# Shaping a minibinder against a Spirochaetales PilZ domain protein

The surface covered by the binder was mostly helical, a patchwork of exposed hydrophobic side chains and charged groups beside a short loop. It belonged to the target, a PilZ domain-containing protein from Spirochaetales. Every structure and outcome here reflects a computed view of the interface, with nothing measured at the bench.

Target sequence: MKLLLVLGSDDTYNLISLYVKPLGFELIRYHHVLKAMDNIDETDPAGIIISARDFPRHWKTMVQFVRSERPKDACPIIILKGDNFPLEETSKAFFLGVSGIVSETLDNSSEVDRLQGILSRYMPVDEKRRTRRYHAENWQRFNFIFANPRDQILITGEVKTISSGGLSFLPDHANLMKDVNLNTELTECSLRAGSVILSPVCRLARTGRIVSMEFLSFQDNEQDILDKYIESLPLKELKYKELPTEVEPVEEPASSP

Starting binder, 63 residues: MKYKFVRRLEERLSEGELIDFVKNFLEMRADDDDGGGPLAAELLASVSSRESAVEAYVSYLEQ

Backbone model:
Amino acid sequence: MKLLLVLGSDDTYNLISLYVKPLGFELIRYHHVLKAMDNIDETDPAGIIISARDFPRHWKTMVQFVRSERPKDACPIIILKGDNFPLEETSKAFFLGVSGIVSETLDNSSEVDRLQGILSRYMPVDEKRRTRRYHAENWQRFNFIFANPRDQILITGEVKTISSGGLSFLPDHANLMKDVNLNTELTECSLRAGSVILSPVCRLARTGRIVSMEFLSFQDNEQDILDKYIESLPLKELKYKELPTEVEPVEEPASSP
Amino acid sequence: MKYKFVRRLEERLSEGELIDFVKNFLEMRADDDDGGGPLAAELLASVSSRESAVEAYVSYLEQ
Repeated sequence: MKLLLVLGSDDTYNLISLYVKPLGFELIRYHHVLKAMDNIDETDPAGIIISARDFPRHWKTMVQFVRSERPKDACPIIILKGDNFPLEETSKAFFLGVSGIVSETLDNSSEVDRLQGILSRYMPVDEKRRTRRYHAENWQRFNFIFANPRDQILITGEVKTISSGGLSFLPDHANLMKDVNLNTELTECSLRAGSVILSPVCRLARTGRIVSMEFLSFQDNEQDILDKYIESLPLKELKYKELPTEVEPVEEPASSP
Repeated sequence: MKYKFVRRLEERLSEGELIDFVKNFLEMRADDDDGGGPLAAELLASVSSRESAVEAYVSYLEQ
């Protein structure tokens, strides 16, 4: 599927590419709005990301043009906002038919989740297992440990987010990760979900300070055990009457229409 | 015509649809604080036909 990026800044392009390329999009980039508009038929994008900071006058021009031919369900449009994006601009964006607005700096995991959530509505196939990402901050205990396949050294760290399809992970010792290559299949993984230990086979899907693991398979019914545990987390918090709720279930306002 | 997408709009939209498209765009842009607002308001007043709609749209894009 093709994702059209209309971005003037190379830094913004590199940042956005980091989070959208692993979702399986072929990225097509233009530095200029009017050139992107002139080539829209040839690119035939499944979705569009436009920087409002780079193109303060013409991002609305492109949204209006695209919506004259392509409805929201055929082509999501995401606006990357800068620091100066007033609430009135948000209202105009929704009126024009924008599908979502995210900060161009992707300052925190909730902005990344919003970007990926909007795009994933249009991804083919593996949607059956997609669930809301859960921030594993307080009382919901996920532990993830794996053996480096080269030397069998155990790599430990902190689970940052988890879904039915994978997790993000902050290694305790980043230097132990330098021998673990992108797309490596990890067959010796241990995932603790509450009181149960699961044994997924994982693929290293993204490198960096925080790494991403994709679950390739589970033994027996372990996938269903994980999914049920994730779904149970609000109920488990209610049973521990003194604890704060996890941040943010989410219904993102920008994902409507 | 300078742009393929403008020619495409002219071919796909009736005169009334094209006038409405350009008017709706310029009306929203007239409220913007990005320096294009006064131009959009001026151009909006000139939109009354297919030809004036295209001229106004292109004039806004090229400023």

At the outset, the binder's first helix set Phe5 against target Leu34, Met37, Asp38 and Phe65. Its second helix ran past target Lys60, Thr61, Gln64 and Ser68 and reached Lys92 and Leu96, while its fourth met the target loop at Arg57 and His58. Each design was made from the best one so far, the incumbent, and compared with it. All substitutions were in the binder.

Design 1. Glutamine in place of Leu9, with proline in place of Asp31, ranked worse than the start. Leu9 had rested on target Phe65, whereas glutamine only grazed target Glu69, and proline lost the aspartate's faint contact with target Lys92. Both the loss of hydrophobic packing and a proline within a helix could have contributed.

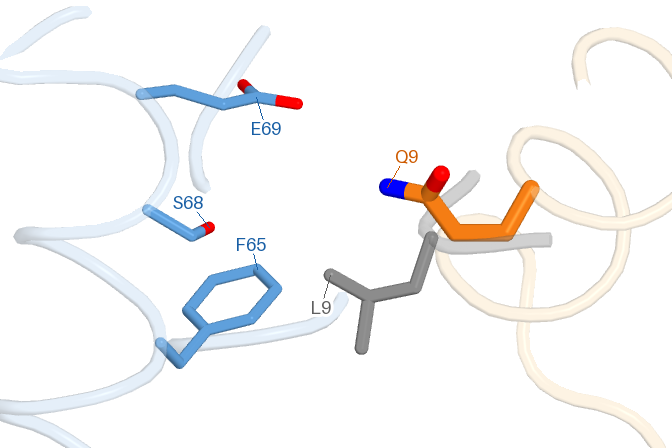
Glutamine (orange) in place of Leu9 (gray), with target Phe65, Ser68 and Glu69 in blue. Only one of the repeated predictions is pictured each time, with dashes for its possible hydrogen bonds; the text counts only contacts that most of the models share.

Design 2. With tyrosine in place of Phe21, predicted binding was greatly improved, and this became the incumbent. The ring kept its contacts with target Gln64, gave up packing on Ser68 and gained a hydrogen bond to the backbone of Phe65. Tyrosine differs only by a hydroxyl, so that bond is a likely explanation. Elsewhere, binder Arg8 settled against target Phe65 and Glu69, and binder Tyr60 added a hydrogen bond to target Arg57.

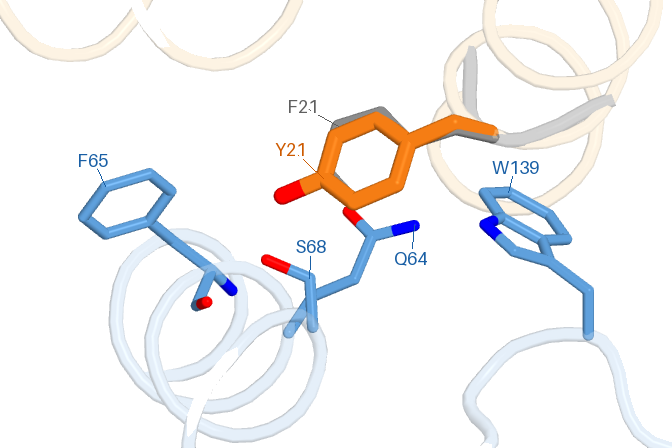
Tyrosine in place of Phe21 near target Gln64, Phe65 and Ser68, with the old binder overlaid on the new pose.

Design 3. Isoleucine in place of Tyr21, tryptophan in place of Phe25, and phenylalanine in place of both Met28 and Asp31 made the modelled interaction much weaker. Isoleucine touched target Ser68 but made neither of the tyrosine's hydrogen bonds. Tryptophan traded target Thr61 for Phe65, position 28 lost target Phe95, and position 31 found no lasting partner. Removing Tyr21 probably mattered, though it was not tested alone here.

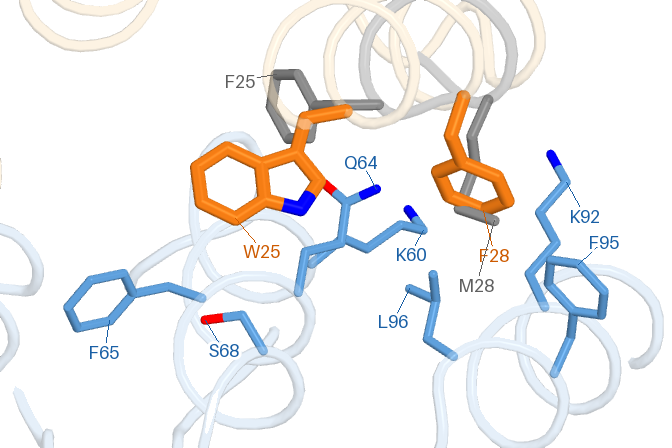
Phenylalanine in place of Met28 and tryptophan in place of Phe25, with target Gln64, Phe65, Lys92, Phe95 and Leu96.

Design 4. Leucine in place of Val6 and phenylalanine in place of Tyr21 ranked far worse. Position 6 had no stable contact with the target in either form. Position 21 returned to target Ser68 and lost the bond to the Phe65 backbone, and binder Arg8 lost its recent packing. This mirror image of design 2 supported a role for the hydroxyl.

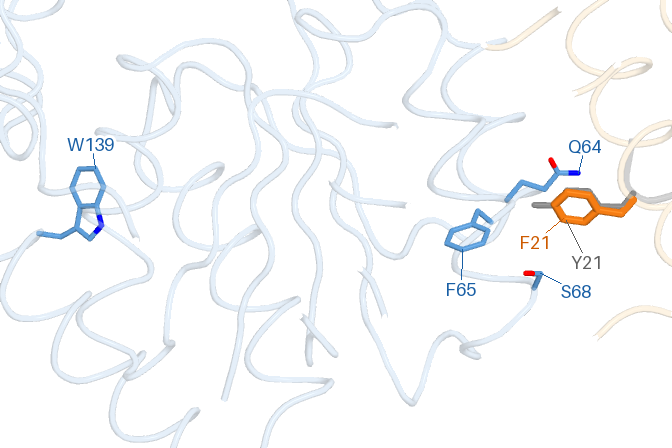
Phenylalanine in place of Tyr21, beside target Gln64, Phe65 and Ser68.

Design 5. Valine in place of Arg8 was predicted to destabilize the complex. Arginine had formed salt bridges with target Asp41 and Glu69 while lying against Phe65 and Glu69. Valine kept none of this, suggesting that the position benefited from a long side chain with a positive tip.

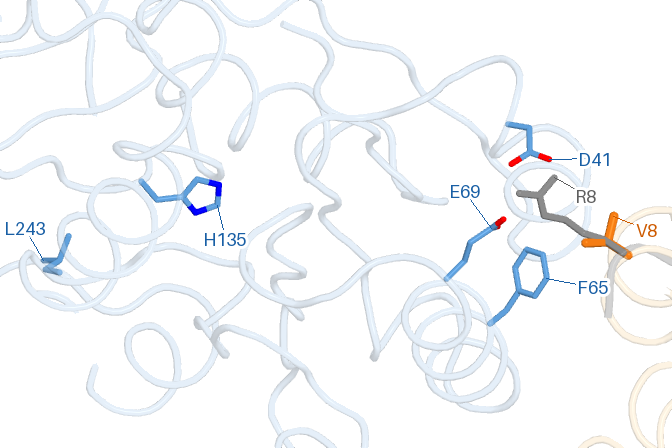
Valine in place of Arg8, with target Asp41, Phe65 and Glu69.

Design 6. Alanine in place of Lys4, together with isoleucine in place of Met28, ranked better, and both were carried forward. Alanine stayed against target Asp38 and kept the hydrogen bond from its own backbone, although the salt bridge to target Glu42 disappeared. Isoleucine remained on target Phe95 and Leu96, a natural fit for a hydrophobic side chain. Next door, binder Arg29 gained hydrogen bonds to target Thr61 and Gln64. Neither substitution could be credited separately.

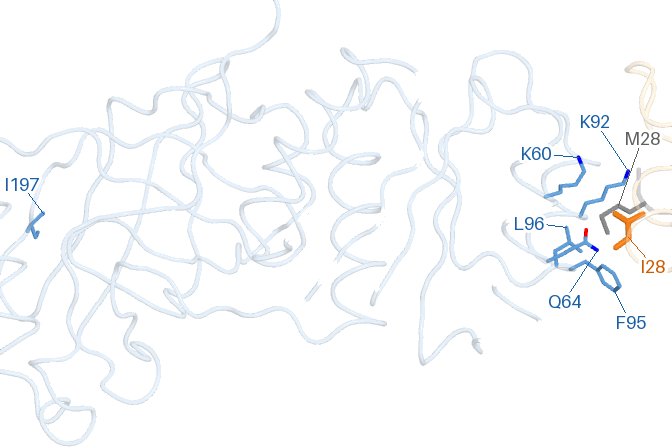
Isoleucine in place of Met28, with target Lys92, Phe95 and Leu96.

Design 7. Threonine in place of Ser46 left predicted binding essentially unchanged, and the incumbent stayed. Neither side chain engaged the target from this spot in the third helix, so an extra methyl group presumably had little to act on.

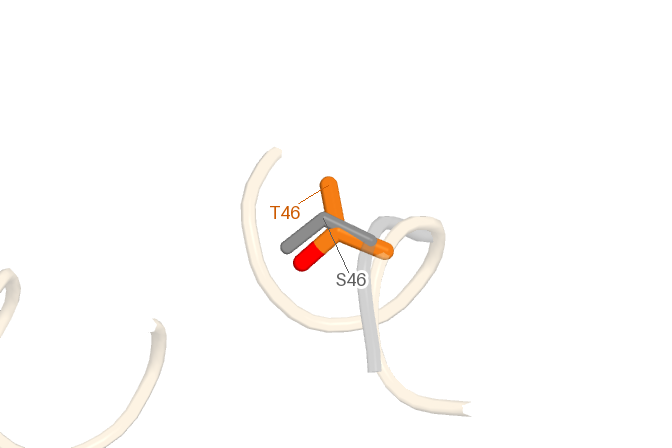
Threonine in place of Ser46, with no target residue near enough to draw.

Design 8. Histidine in place of Tyr21, tyrosine in place of Phe25, phenylalanine in place of Asp32 and alanine in place of Leu61 ranked far worse. The binder could no longer be placed reliably, so its new contacts were unknown. The replaced residues had supplied the bond to the backbone of target Phe65, packing on target Thr61 and Leu34, and a salt bridge to target Lys92.

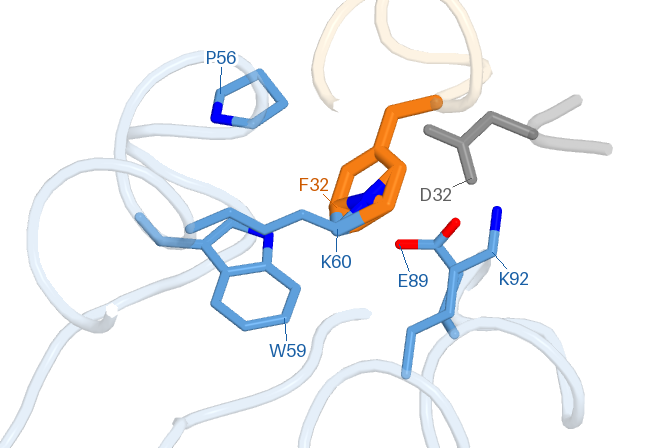
Phenylalanine in place of Asp32, with target Lys60, Glu89 and Lys92.

Design 9. Predicted binding was sharply reduced by proline in place of Asp33 and glutamate in place of Val58. Neither original residue had held a persistent target contact, yet the pose became uncertain. The contacts did not explain this; a stiffened loop or disturbed packing within the binder might have been responsible.

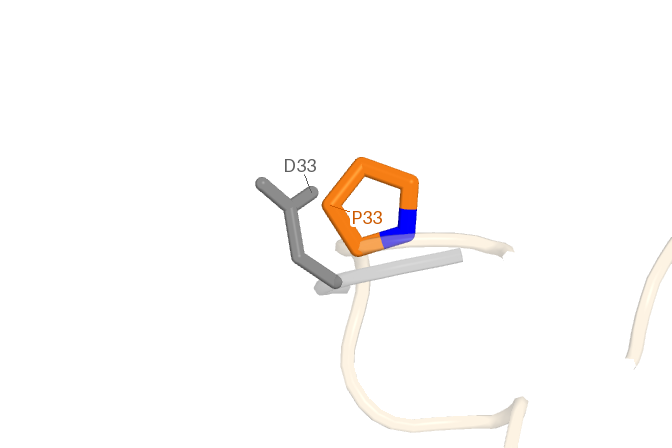
Proline in place of Asp33, with no target residue within drawing range.

Design 10. Leucine in place of Phe5, histidine in place of Tyr21, tyrosine in place of Asp32 and alanine in place of Gly36 were predicted to destabilize the complex severely. No dependable arrangement emerged. Gly36 had only brushed target Arg57, but the other residues had provided hydrophobic packing, hydrogen bonds and a salt bridge, so several losses may have added up.

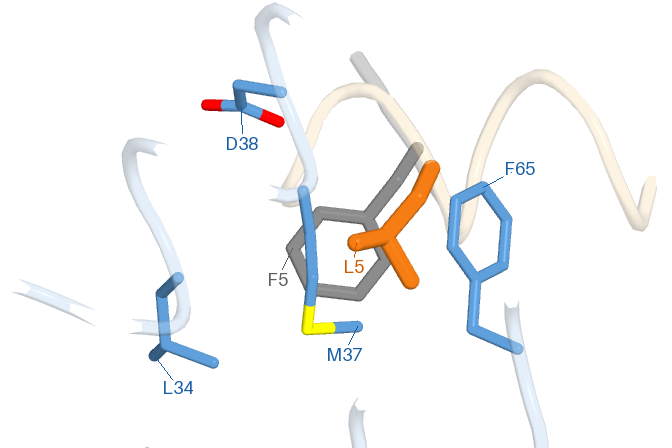
Leucine in place of Phe5 near target Leu34, Met37, Asp38 and Phe65, with the variant overlaid on the earlier pose.

Design 11. With lysine in place of Ala4 and glutamate in place of Asn24, the modelled interaction got weaker. Lysine recovered its salt bridge to target Glu42, and glutamate leaned on target Phe95, where asparagine had hardly reached Gln64. Binder Arg29, however, lost its hydrogen bond to target Gln64. These mixed changes gave no clear explanation, and showed that an added salt bridge did not guarantee a better rank.

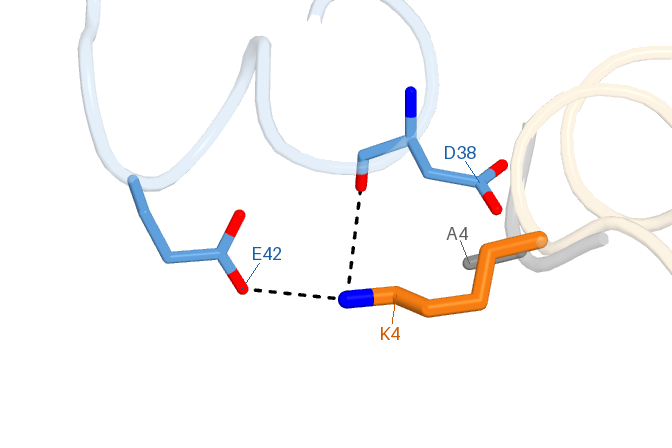
Lysine in place of Ala4, with target Asp38 and Glu42.

Design 12. Isoleucine in place of Phe5, asparagine in place of Asp31, glutamate in place of Gly35 and aspartate in place of Gly36 ranked far worse. The pose was too uncertain to read. Gone were the ring that had met target Leu34, Met37 and Phe65 and a charge that had paired with target Lys92. Replacing both glycines may also have strained the start of the third helix.

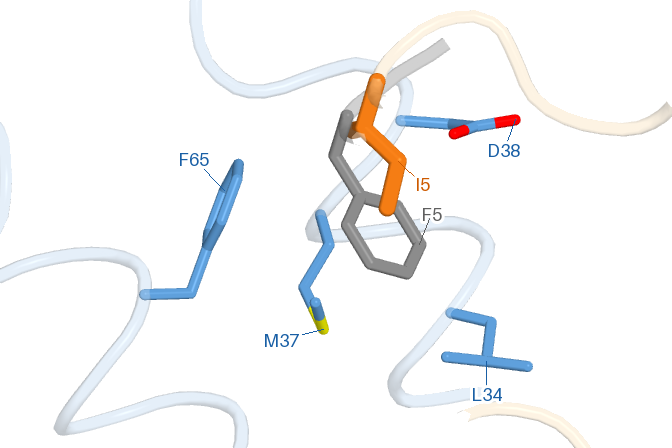
Isoleucine in place of Phe5, with target Leu34, Met37, Asp38 and Phe65.

Design 13. Leucine in place of Phe5, glutamate in place of Asp32, tyrosine in place of Gly35 and methionine in place of Leu61 greatly reduced predicted binding. Again the binder had no trustworthy placement. Its Phe5 and Leu61 had both touched target Leu34, and its Asp32 had paired with target Lys92. Those substitutions preserved hydrophobicity or charge, but their altered shapes, or the bulk at position 35, may have fitted poorly.

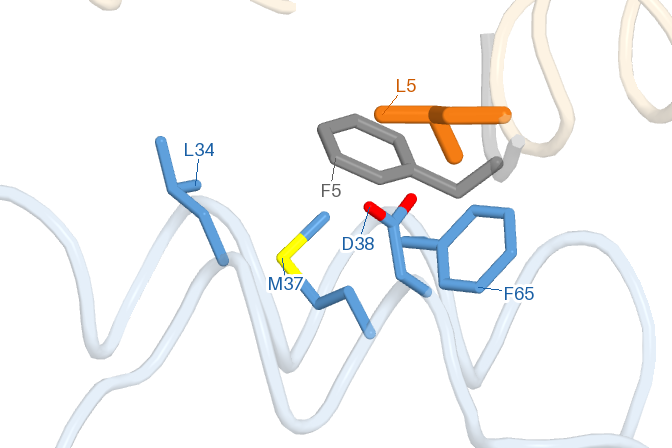
Leucine in place of Phe5, superimposed on the earlier pose, with target Leu34, Met37, Asp38 and Phe65.

Design 14. The modelled interaction got much weaker with lysine in place of Ala4 and aspartate in place of Arg29. Lysine again reached target Glu42. Aspartate formed a salt bridge with target Lys60, but lost arginine's packing there and its hydrogen bonds to Thr61 and Gln64. The drop exceeded that of design 11, which shared the lysine, hinting that a short, charged side chain suited position 29 poorly.

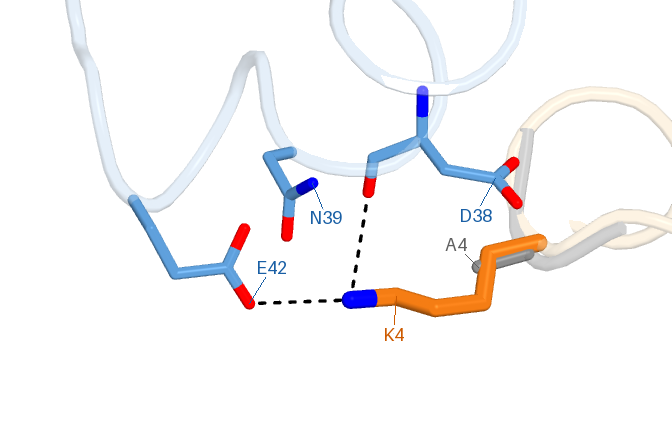
Lysine in place of Ala4, with target Asp38, Asn39 and Glu42.

Design 15. Phenylalanine in place of Leu61 ranked far worse. Both side chains lay against target Leu34. Elsewhere, binder Tyr21 left target Ser68, while hydrogen bonds appeared to target Arg57 and Lys60. The contacts did not account for so large a fall, though the ring may have been too bulky for this site.

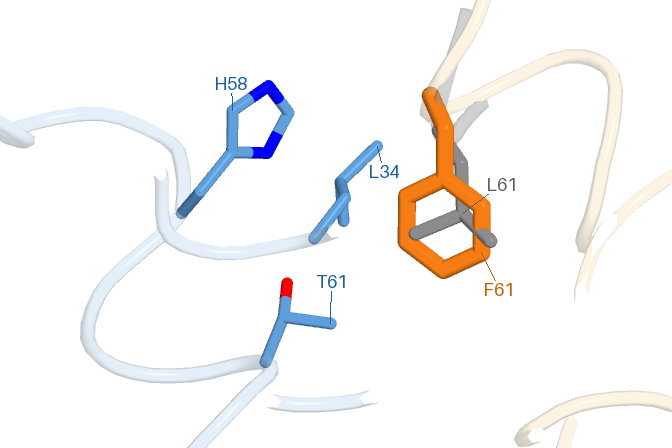
Phenylalanine in place of Leu61, with target Leu34, His58 and Thr61.

Design 16. Lysine in place of Asp32 and glutamate in place of Asp34 were predicted to destabilize the complex. In this binder loop, position 32 lost its salt bridge to target Lys92. Glutamate took over that partner, but abandoned target Arg57 and came near the like charge of Glu89. Binder Asp31 also lost its bridge to target Lys92, so poorer charge pairing overall was a plausible cause.

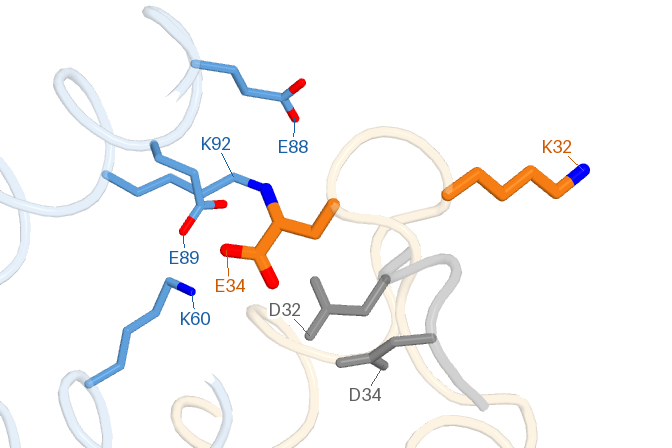
Lysine in place of Asp32 and glutamate in place of Asp34 near target Lys60, Glu88, Glu89 and Lys92, with the old binder overlaid on the new pose.

Design 17. Predicted binding was reduced by asparagine in place of Phe5. The smaller, polar side chain still touched target Met37 and Phe65 and added a hydrogen bond to Asp38, but no longer packed against Leu34 or Asp38. The new bond apparently could not make up for the ring's broad coverage.

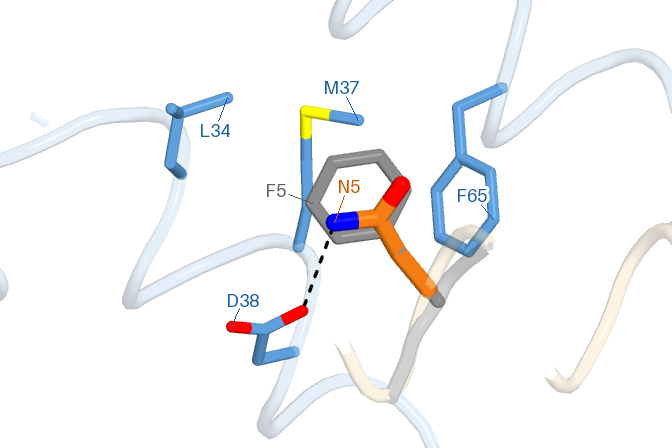
Asparagine in place of Phe5, with target Leu34, Met37, Asp38 and Phe65.

Design 18. Glutamate in place of Asn24, valine in place of Arg29, threonine in place of Asp31 and isoleucine in place of Leu61 ranked better, and all were kept. Glutamate rested on target Phe95. Valine gave up arginine's hydrogen bonds but stayed against target Lys60 without bringing a positive charge. Threonine hydrogen-bonded to target Glu88 and Lys92, where aspartate had paired with Lys92 but sat near the negative Glu88. Isoleucine exchanged packing on target Leu34 for a backbone hydrogen bond to His58. Less charge repulsion may have helped, although no substitution was isolated.

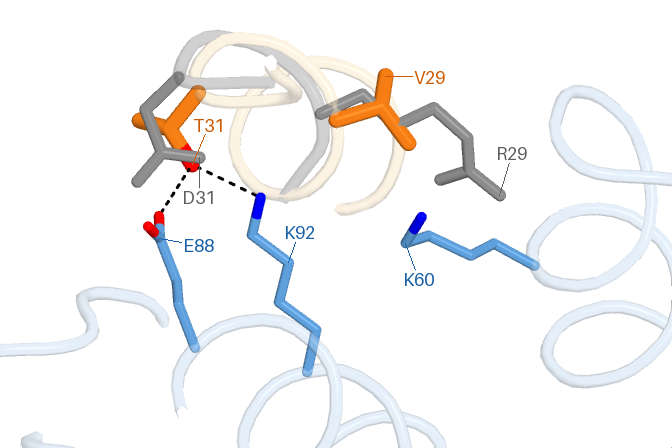
Valine in place of Arg29 and threonine in place of Asp31 near target Lys60, Glu88 and Lys92, with the old binder overlaid on the new pose.

Design 18 was the overall best, ranking far better than the start, with a confidently predicted interface. It carried Ala4, Tyr21, Glu24, Ile28, Val29, Thr31 and Ile61.

Final sequence: MKYAFVRRLEERLSEGELIDYVKEFLEIVATDDDGGGPLAAELLASVSSRESAVEAYVSYIEQ

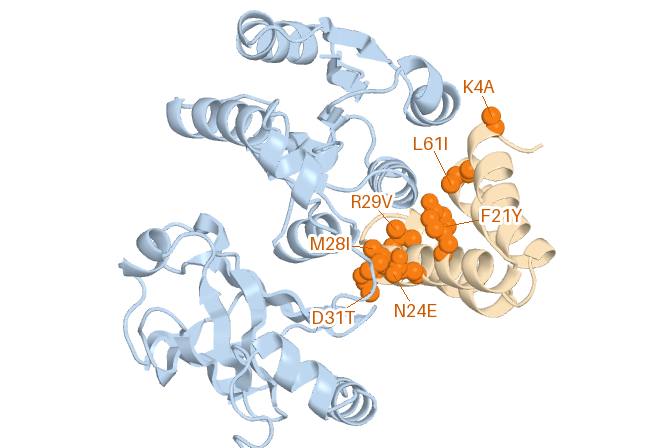
The whole final complex, with the target pale blue, the binder pale orange and side chains that differ from the start as orange spheres.

Against this target, the predictions favored tyrosine at binder position 21 most clearly, with its ring on target Gln64 and a hydrogen bond to the Phe65 backbone. They also favored phenylalanine at position 5, covering target Leu34, Met37 and Phe65, and arginine at position 8, bridging target Asp41 and Glu69.

With less certainty, because the substitutions came in groups, they favored alanine at binder position 4, leucine at 9 against target Phe65, and phenylalanine at 25 against target Thr61. The same went for branched hydrophobic residues at 28, facing target Phe95 and Leu96, and at 29, facing target Lys60. Near target Lys92, the preferred pairing was a neutral hydrogen-bonding residue at 31 and aspartate at 32.

The predictions argued against removing the hydroxyl at binder position 21, shrinking 5 or 8, or putting phenylalanine at 61, where leucine or isoleucine served. Designs that reversed the charge at 29 or 32, or put proline at 31 or 33, also ranked worse, though always alongside another substitution.